Researcher: The target is a DUF2267 domain-containing protein from Actinomycetes: MDYPTFLAAVRERGHYDRAEAERVTTAVVGTLGDRLAPGTAGNLADQLPAELSETLNDARALPRDWGVREFVHHVAETTGDDERTAEAHTRTVLSVLAQQIGGGELDKTLSQLPSGYADLFGVAELR

The starting minibinder is: SIAEEIIKEFRKLSLEEKLEARKAFRQQWMKVAYRKNPPPGAEELAKEMKAVLEEMLEEIEEDEQ

Here is the predicted structure of the unmutated complex.
């Protein structure tokens, strides 16, 4: 899907206005870029709109070893929200991302992450 | 400028140190760029920080060659 369609899905799922959806989407995707090894990030980015692809690949990271709670904490620090709200942001954006990407690429990504991340992506709802 | 001083110090770092420093600076940039209810001047600061991040990346790419 293209970027406007991606954002529309985020807006609907999270009940955001346009500006908030863009801000939240970029914050979550940018944090994901910090978590993932560059090769994994690049493979995901190939399936995303150019705007998100740039955000994901720009990290050039030595990846962090974050569990789910640490990931959500960093989203919260980025957006200035409390952690419960940041978890909702995270789940909203990652669920839309999971619908965008192929199941094989999602499975490869999740295989490199602690098991709690599958829940953040909404994998149980996809199957 | 503050930006010029940041890059001057960045150049002194090893490649591994540069990667870690850029990652930390990028996390600070994201806090400025994507914070809800940003204070006045946040957009301009975010643009300046992004320019620094791009220059940091150029330095890293030179070291990788």
């Amino acid at each position: 899907m293209d970027y406007p369609t991606f954002l529309a899905a985020v807006r609907e799922r999270g009940h955001y206005d346009r500006a908030e959806a863009e801000r939240v989407t970029t914050a979550v995707v940018g944090t994901l870029g910090d978590r993932l090894a560059p090769g994994t990030a690049g493979n995901l980015a190939d399936q995303l709109p150019a705007e998100l692809s740039e955000t994901l690949n720009d990290a050039r990271a030595l990846p962090r070893d974050w569990g789910v709670r640490e990931f959500v904490h960093h989203v919260a620090e980025t957006t200035g929200d409390d952690e419960r709200t940041a978890e909702a942001h995270t789940r909203t954006v990652l669920s839309v991302l999971a619908q965008q990407i192929g199941g094989g690429e999602l499975d490869k990504t999740l295989s490199q992450l602690p098991s709690g991340y599958a829940d953040l992506f909404g994998v149980a709802e996809l199957r | 400028s503050i930006a010029e001083e940041i890059i001057k110090e960045f150049r002194k770092l090893s490649l591994e140190e540069k990667l870690e420093a850029r990652k930390a600076f990028r996390q600070q940039w994201m806090k400025v760029a994507y914070r809800k209810n940003p204070p006045p001047g946040a957009e301009e600061l975010a643009k300046e920080m992004k320019a620094v991040l791009e220059e940091m990346l150029e330095e890293i790419e030179e070291d990788e060659q």

Modeller: All structures and binding outcomes here are computational estimates, not measurements.

Researcher: What does p.Lys23Asn + p.Arg26Asn do in the binder's second helix?

Modeller: The modelled interaction gets much weaker. Lys23 originally hydrogen-bonds to the target's backbone, and Arg26 forms salt bridges with target Asp34 and Asp58. With short, neutral asparagines, the binder cannot be placed reliably.

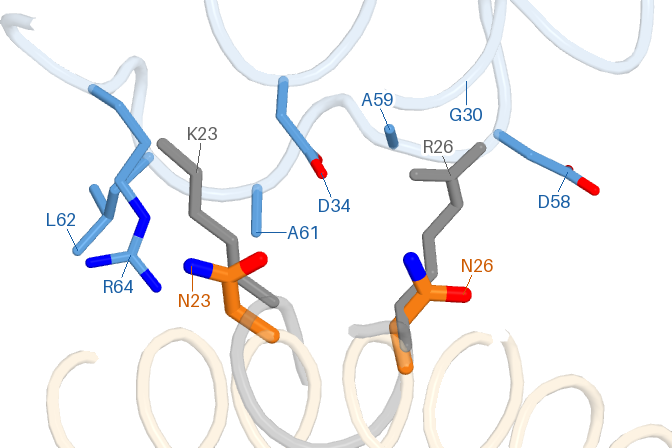
Binder p.Lys23Asn + p.Arg26Asn near target Asp34, Asp58 and Leu62, with old side chains gray, new ones orange and target residues blue. Only one of the repeated predictions is pictured each time, with dashes for its possible hydrogen bonds; only those that persist from model to model count as bonds in the text.

Researcher: And p.Arg26Asn + p.Glu64Tyr?

Modeller: It ranks far lower, with no dependable pose. Besides removing Arg26, it takes away the third-helix glutamate that pairs with target Arg60.

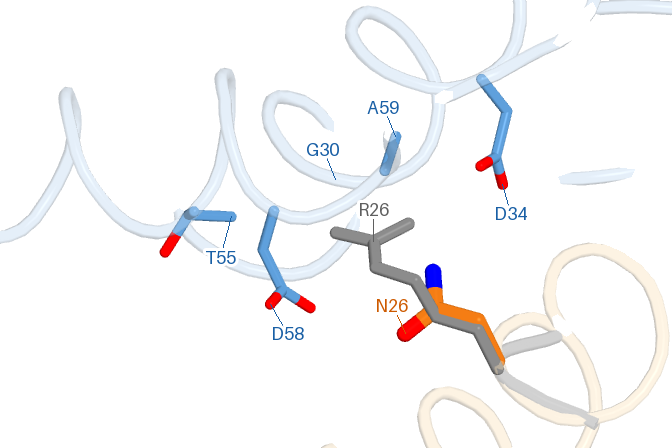
Binder p.Arg26Asn, overlaid on the baseline pose, near target Asp34 and Asp58.

Researcher: What about p.Gln27Arg + p.Leu57Asp?

Modeller: The predicted effect is positive, making this the baseline. In helix two, Gln27 hardly engages, whereas arginine pairs with target Asp34 and hydrogen-bonds to target Thr31, Thr78 and the His74 backbone. In helix three, Asp57 keeps leucine's packing against target Arg60 and adds a salt bridge. Either charge match could contribute.

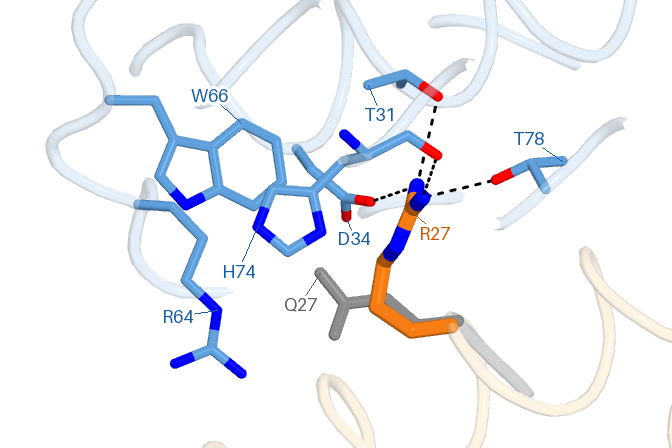
Binder p.Gln27Arg among target Thr31, Asp34, His74 and Thr78.

Researcher: How does p.Glu20Arg + p.Arg35Lys fare?

Modeller: It ranks lower than the new baseline. Reversing the charge at position 20 in helix two removes a salt bridge to target Arg64, a plausible cost. Loop position 35 stays peripheral.

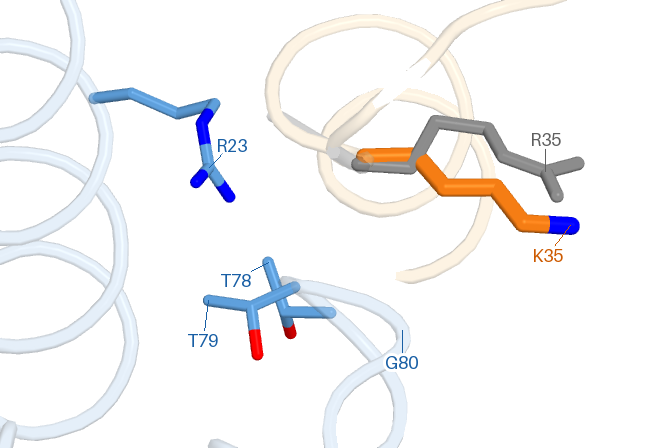
Binder p.Arg35Lys near target Arg23, Thr78 and Thr79.

Researcher: What happens with p.Arg26Val + p.Arg27Glu?

Modeller: The predicted effect is strongly negative, and no reliable pose emerges. Both arginines that pair with target Asp34 disappear, and glutamate may repel that aspartate.

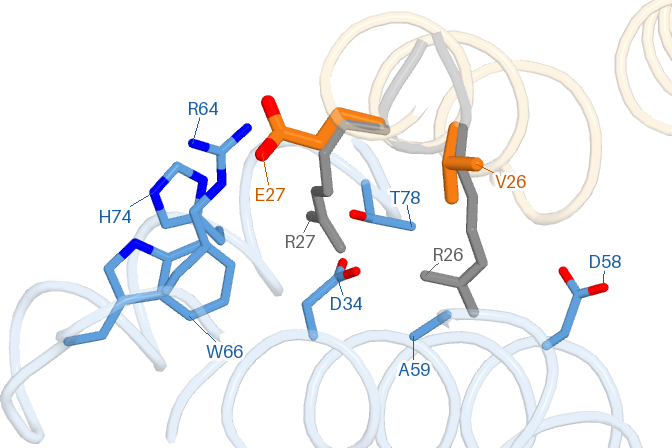
Binder p.Arg26Val + p.Arg27Glu, overlaid on the baseline pose, near target Asp34, Asp58 and His74.

Researcher: And p.Arg27Lys + p.Tyr34Asn?

Modeller: This candidate ranks far lower. Lysine reaches target His74 but loses target Thr31, Asp34 and Thr78, suggesting that charge cannot replace arginine's branched hydrogen-bonding tip. At the end of helix two, the smaller Asn34 still meets target Thr26 but no longer Thr78.

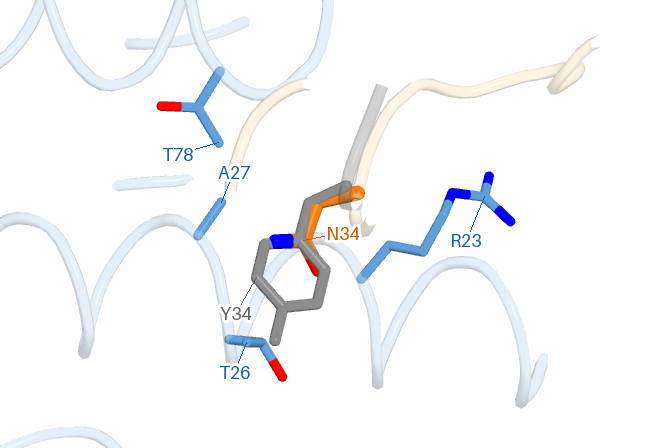
Binder p.Tyr34Asn beside target Arg23, Thr26 and Thr78.

Researcher: What about p.Tyr34Leu + p.Asp57Gly?

Modeller: The modelled interaction is essentially unchanged, so the baseline stays. Leucine lies against target Arg23, Thr26, Ala27 and Thr78, while glycine gives up the bridge to target Arg60. Both mutations may be tolerated, or their effects may cancel.

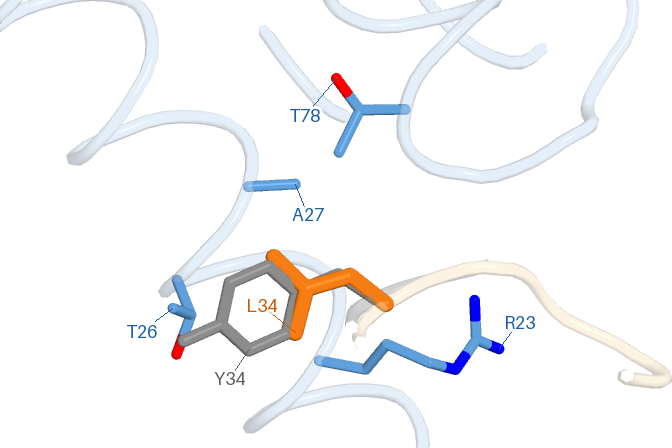
Binder p.Tyr34Leu beside target Arg23, Thr26, Ala27 and Thr78.

Researcher: How does p.Arg26Lys + p.Lys36Arg compare?

Modeller: It ranks lower. Lys26 keeps the salt bridges but loses contact with target Gly30 and Ala59, and binder Arg22 loses its hydrogen bonds to the target backbone. In the loop, Arg36 preserves the links to target Thr79 and Asp81. Shape apparently matters alongside charge.

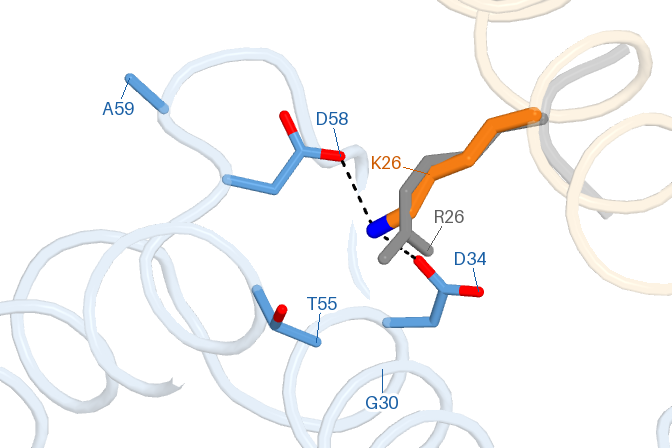
Binder p.Arg26Lys near target Gly30, Asp34, Asp58 and Ala59.

Researcher: And p.Arg22Lys + p.Arg26Leu?

Modeller: The modelled interaction gets far weaker, leaving the placement uncertain. In the baseline, both second-helix arginines engage target Asp58 and Ala59, and leucine cannot supply Arg26's salt bridges.

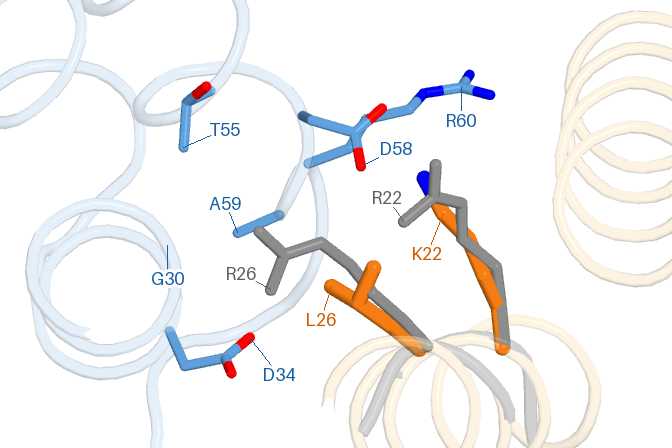
Binder p.Arg22Lys + p.Arg26Leu, overlaid on the baseline pose, near target Asp34, Asp58 and Ala59.

Researcher: What does p.Leu19Lys + p.Lys23Ala do?

Modeller: The modelled interaction gets stronger, and this becomes the baseline. Lys19, in helix two, rests against target Leu62. Ala23 sheds most of lysine's contacts but also removes a positive charge beside target Arg64. That relief may help, although binder Glu20 loses its bridge to the same arginine.

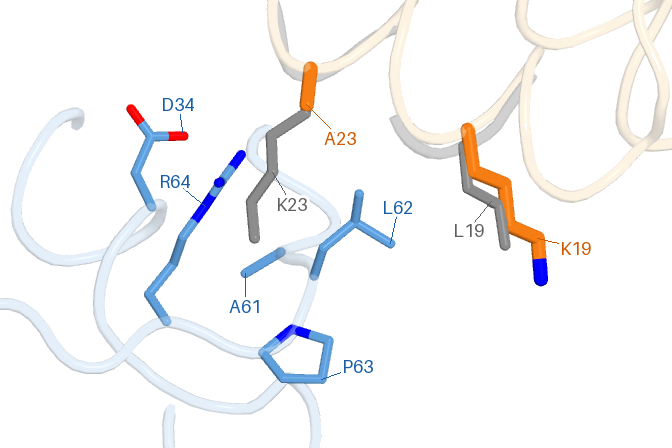
Binder p.Leu19Lys + p.Lys23Ala along target Ala61, Leu62, Pro63 and Arg64.

Researcher: What about p.Tyr34Phe + p.Asp57Ala?

Modeller: The predicted effect is about neutral, and the baseline stands. Phenylalanine keeps the packing against target Thr26 and Thr78, so the hydroxyl looks dispensable. Alanine still touches target Arg60, without a salt bridge.

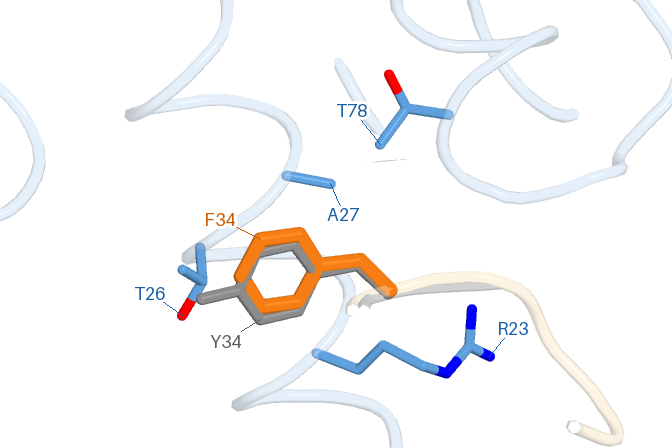
Binder p.Tyr34Phe beside target Arg23, Thr26 and Thr78.

Researcher: And p.Arg22Lys + p.Asp57Thr?

Modeller: That ranks much lower. Lys22 loses the salt bridge to target Asp58 and the backbone bond to target Ala59, yet stays near the positive target Arg60, which Thr57 no longer holds. Since other candidates tolerate losing Asp57, position 22 is the likelier cause.

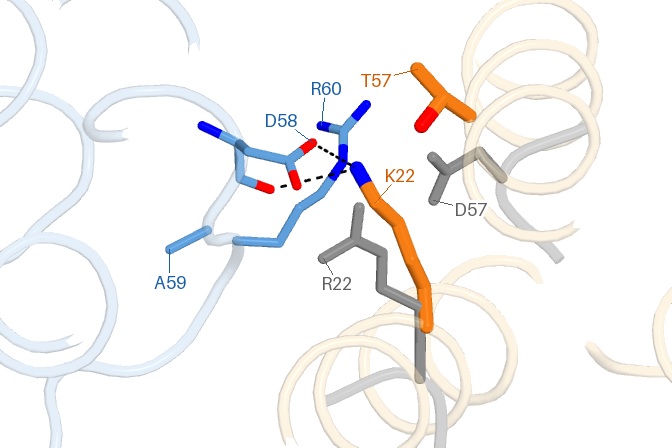
Binder p.Arg22Lys + p.Asp57Thr near target Asp58, Ala59 and Arg60.

Researcher: How does p.Tyr34Phe + p.Arg35Gln fare?

Modeller: It ranks higher and becomes the baseline. Phe34 keeps tyrosine's contacts, Gln35 remains peripheral, and binder Arg26 loses its bridge to target Asp58. These contacts do not explain the gain.

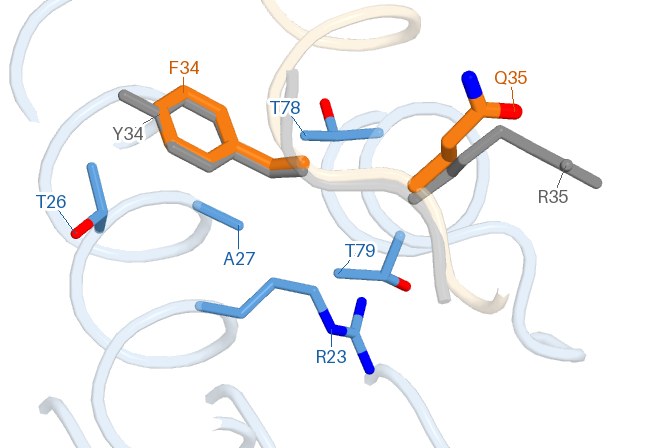
Binder p.Tyr34Phe + p.Arg35Gln near target Arg23, Thr26, Thr78 and Thr79.

Researcher: What happens with p.Arg27His + p.Met30Leu?

Modeller: The predicted effect is large and negative. Histidine hydrogen-bonds to target Glu77 but loses arginine's network around target Asp34. In the middle of helix two, Met30 fits against target Ala27, Gly30 and Thr78, whereas branched leucine only grazes the surface.

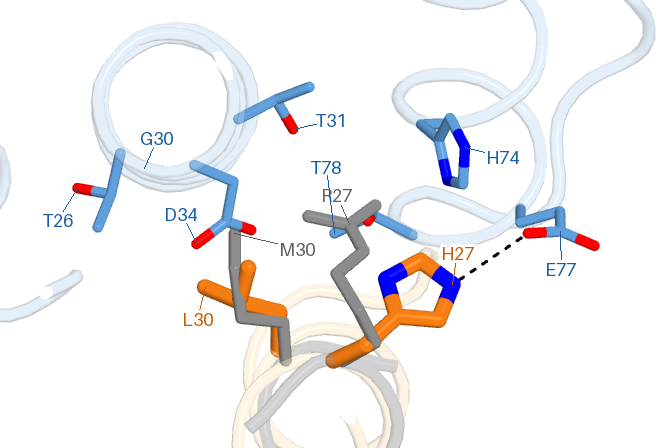
Binder p.Arg27His + p.Met30Leu near target Gly30, Asp34, Glu77 and Thr78.

Researcher: And p.Met30Leu + p.Phe34Met?

Modeller: The modelled interaction gets much weaker. Met34 preserves the ring's contacts, but Leu30 retains only target Gly30. That points to methionine's flexible reach at position 30, though neither mutation is isolated.

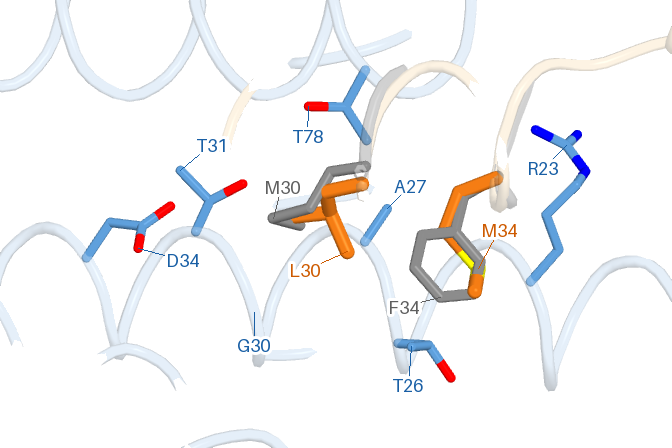
Binder p.Met30Leu + p.Phe34Met beside target Thr26, Ala27, Gly30 and Thr78.

Researcher: What about p.Arg26Asn + p.Arg27His?

Modeller: It ranks far lower, without a trustworthy pose. These shorter, largely neutral side chains probably cannot replace the arginines around target Asp34.

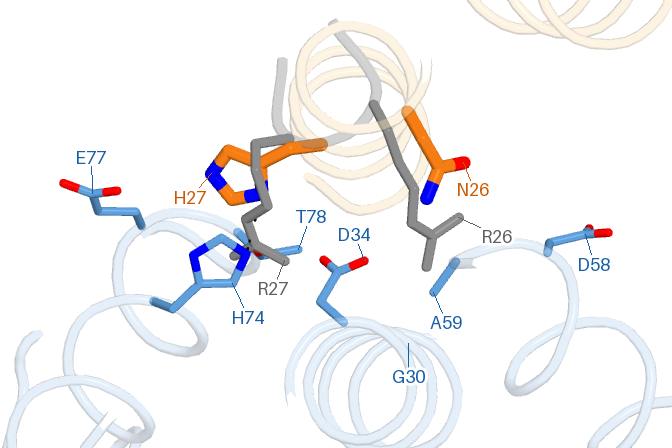
Binder p.Arg26Asn + p.Arg27His, overlaid on the baseline pose, near target Gly30, Asp34 and His74.

Researcher: And p.Arg27Met + p.Asp57Ile?

Modeller: The predicted effect is strongly negative. Methionine leans on target Trp66 in place of arginine's polar network, and isoleucine touches target Arg60 without pairing with its charge. Hydrophobic contact seems a poor substitute, particularly at position 27.

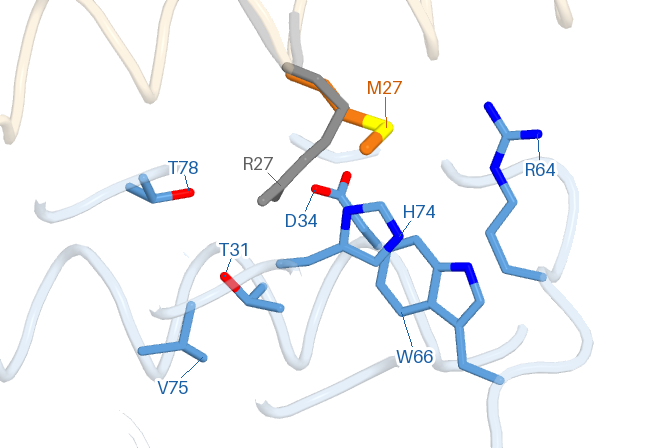
Binder p.Arg27Met near target Thr31, Asp34, Trp66 and His74.

Researcher: Which design ranks highest overall?

Modeller: The one carrying p.Leu19Lys + p.Lys23Ala + p.Gln27Arg + p.Tyr34Phe + p.Arg35Gln + p.Leu57Asp. It ranks far above the start, with a confidently predicted interface: SIAEEIIKEFRKLSLEEKKEARAAFRRQWMKVAFQKNPPPGAEELAKEMKAVLEEMDEEIEEDEQ

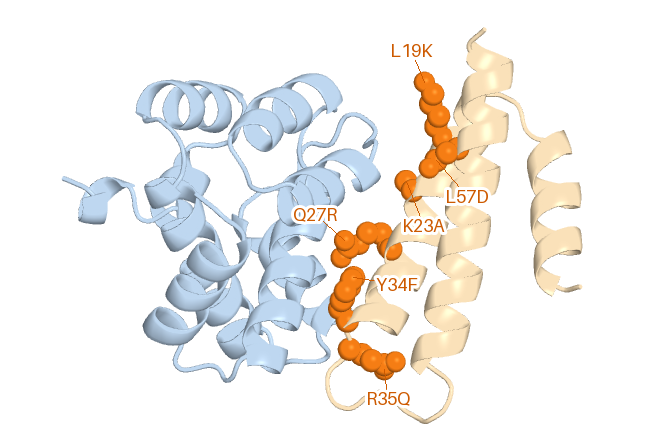
The final complex, with the target pale blue, the binder pale orange and side chains differing from the start as orange spheres.

Researcher: What does this target want from a binder?

Modeller: The predictions favor a second helix presenting Arg22 to the backbone of target Asp58 and Ala59, and Arg26 and Arg27 to target Asp34 and its neighbors. They also favor Met30 against target Ala27, Gly30 and Thr78, and a sizeable hydrophobic residue, such as phenylalanine, at binder position 34.

Around that core, binder Lys36, Lys50 and Asp57 pair with target Asp81, Asp58 and Arg60 respectively, although Asp57 appears replaceable by alanine or glycine. Binder Lys19 and Ala23 are favored together near target Leu62.

The predictions argue against replacing the central arginines, even with lysine, and against binder Leu30, Asn34 or Arg20. Because every candidate pairs its mutations, these preferences for single positions remain inferences.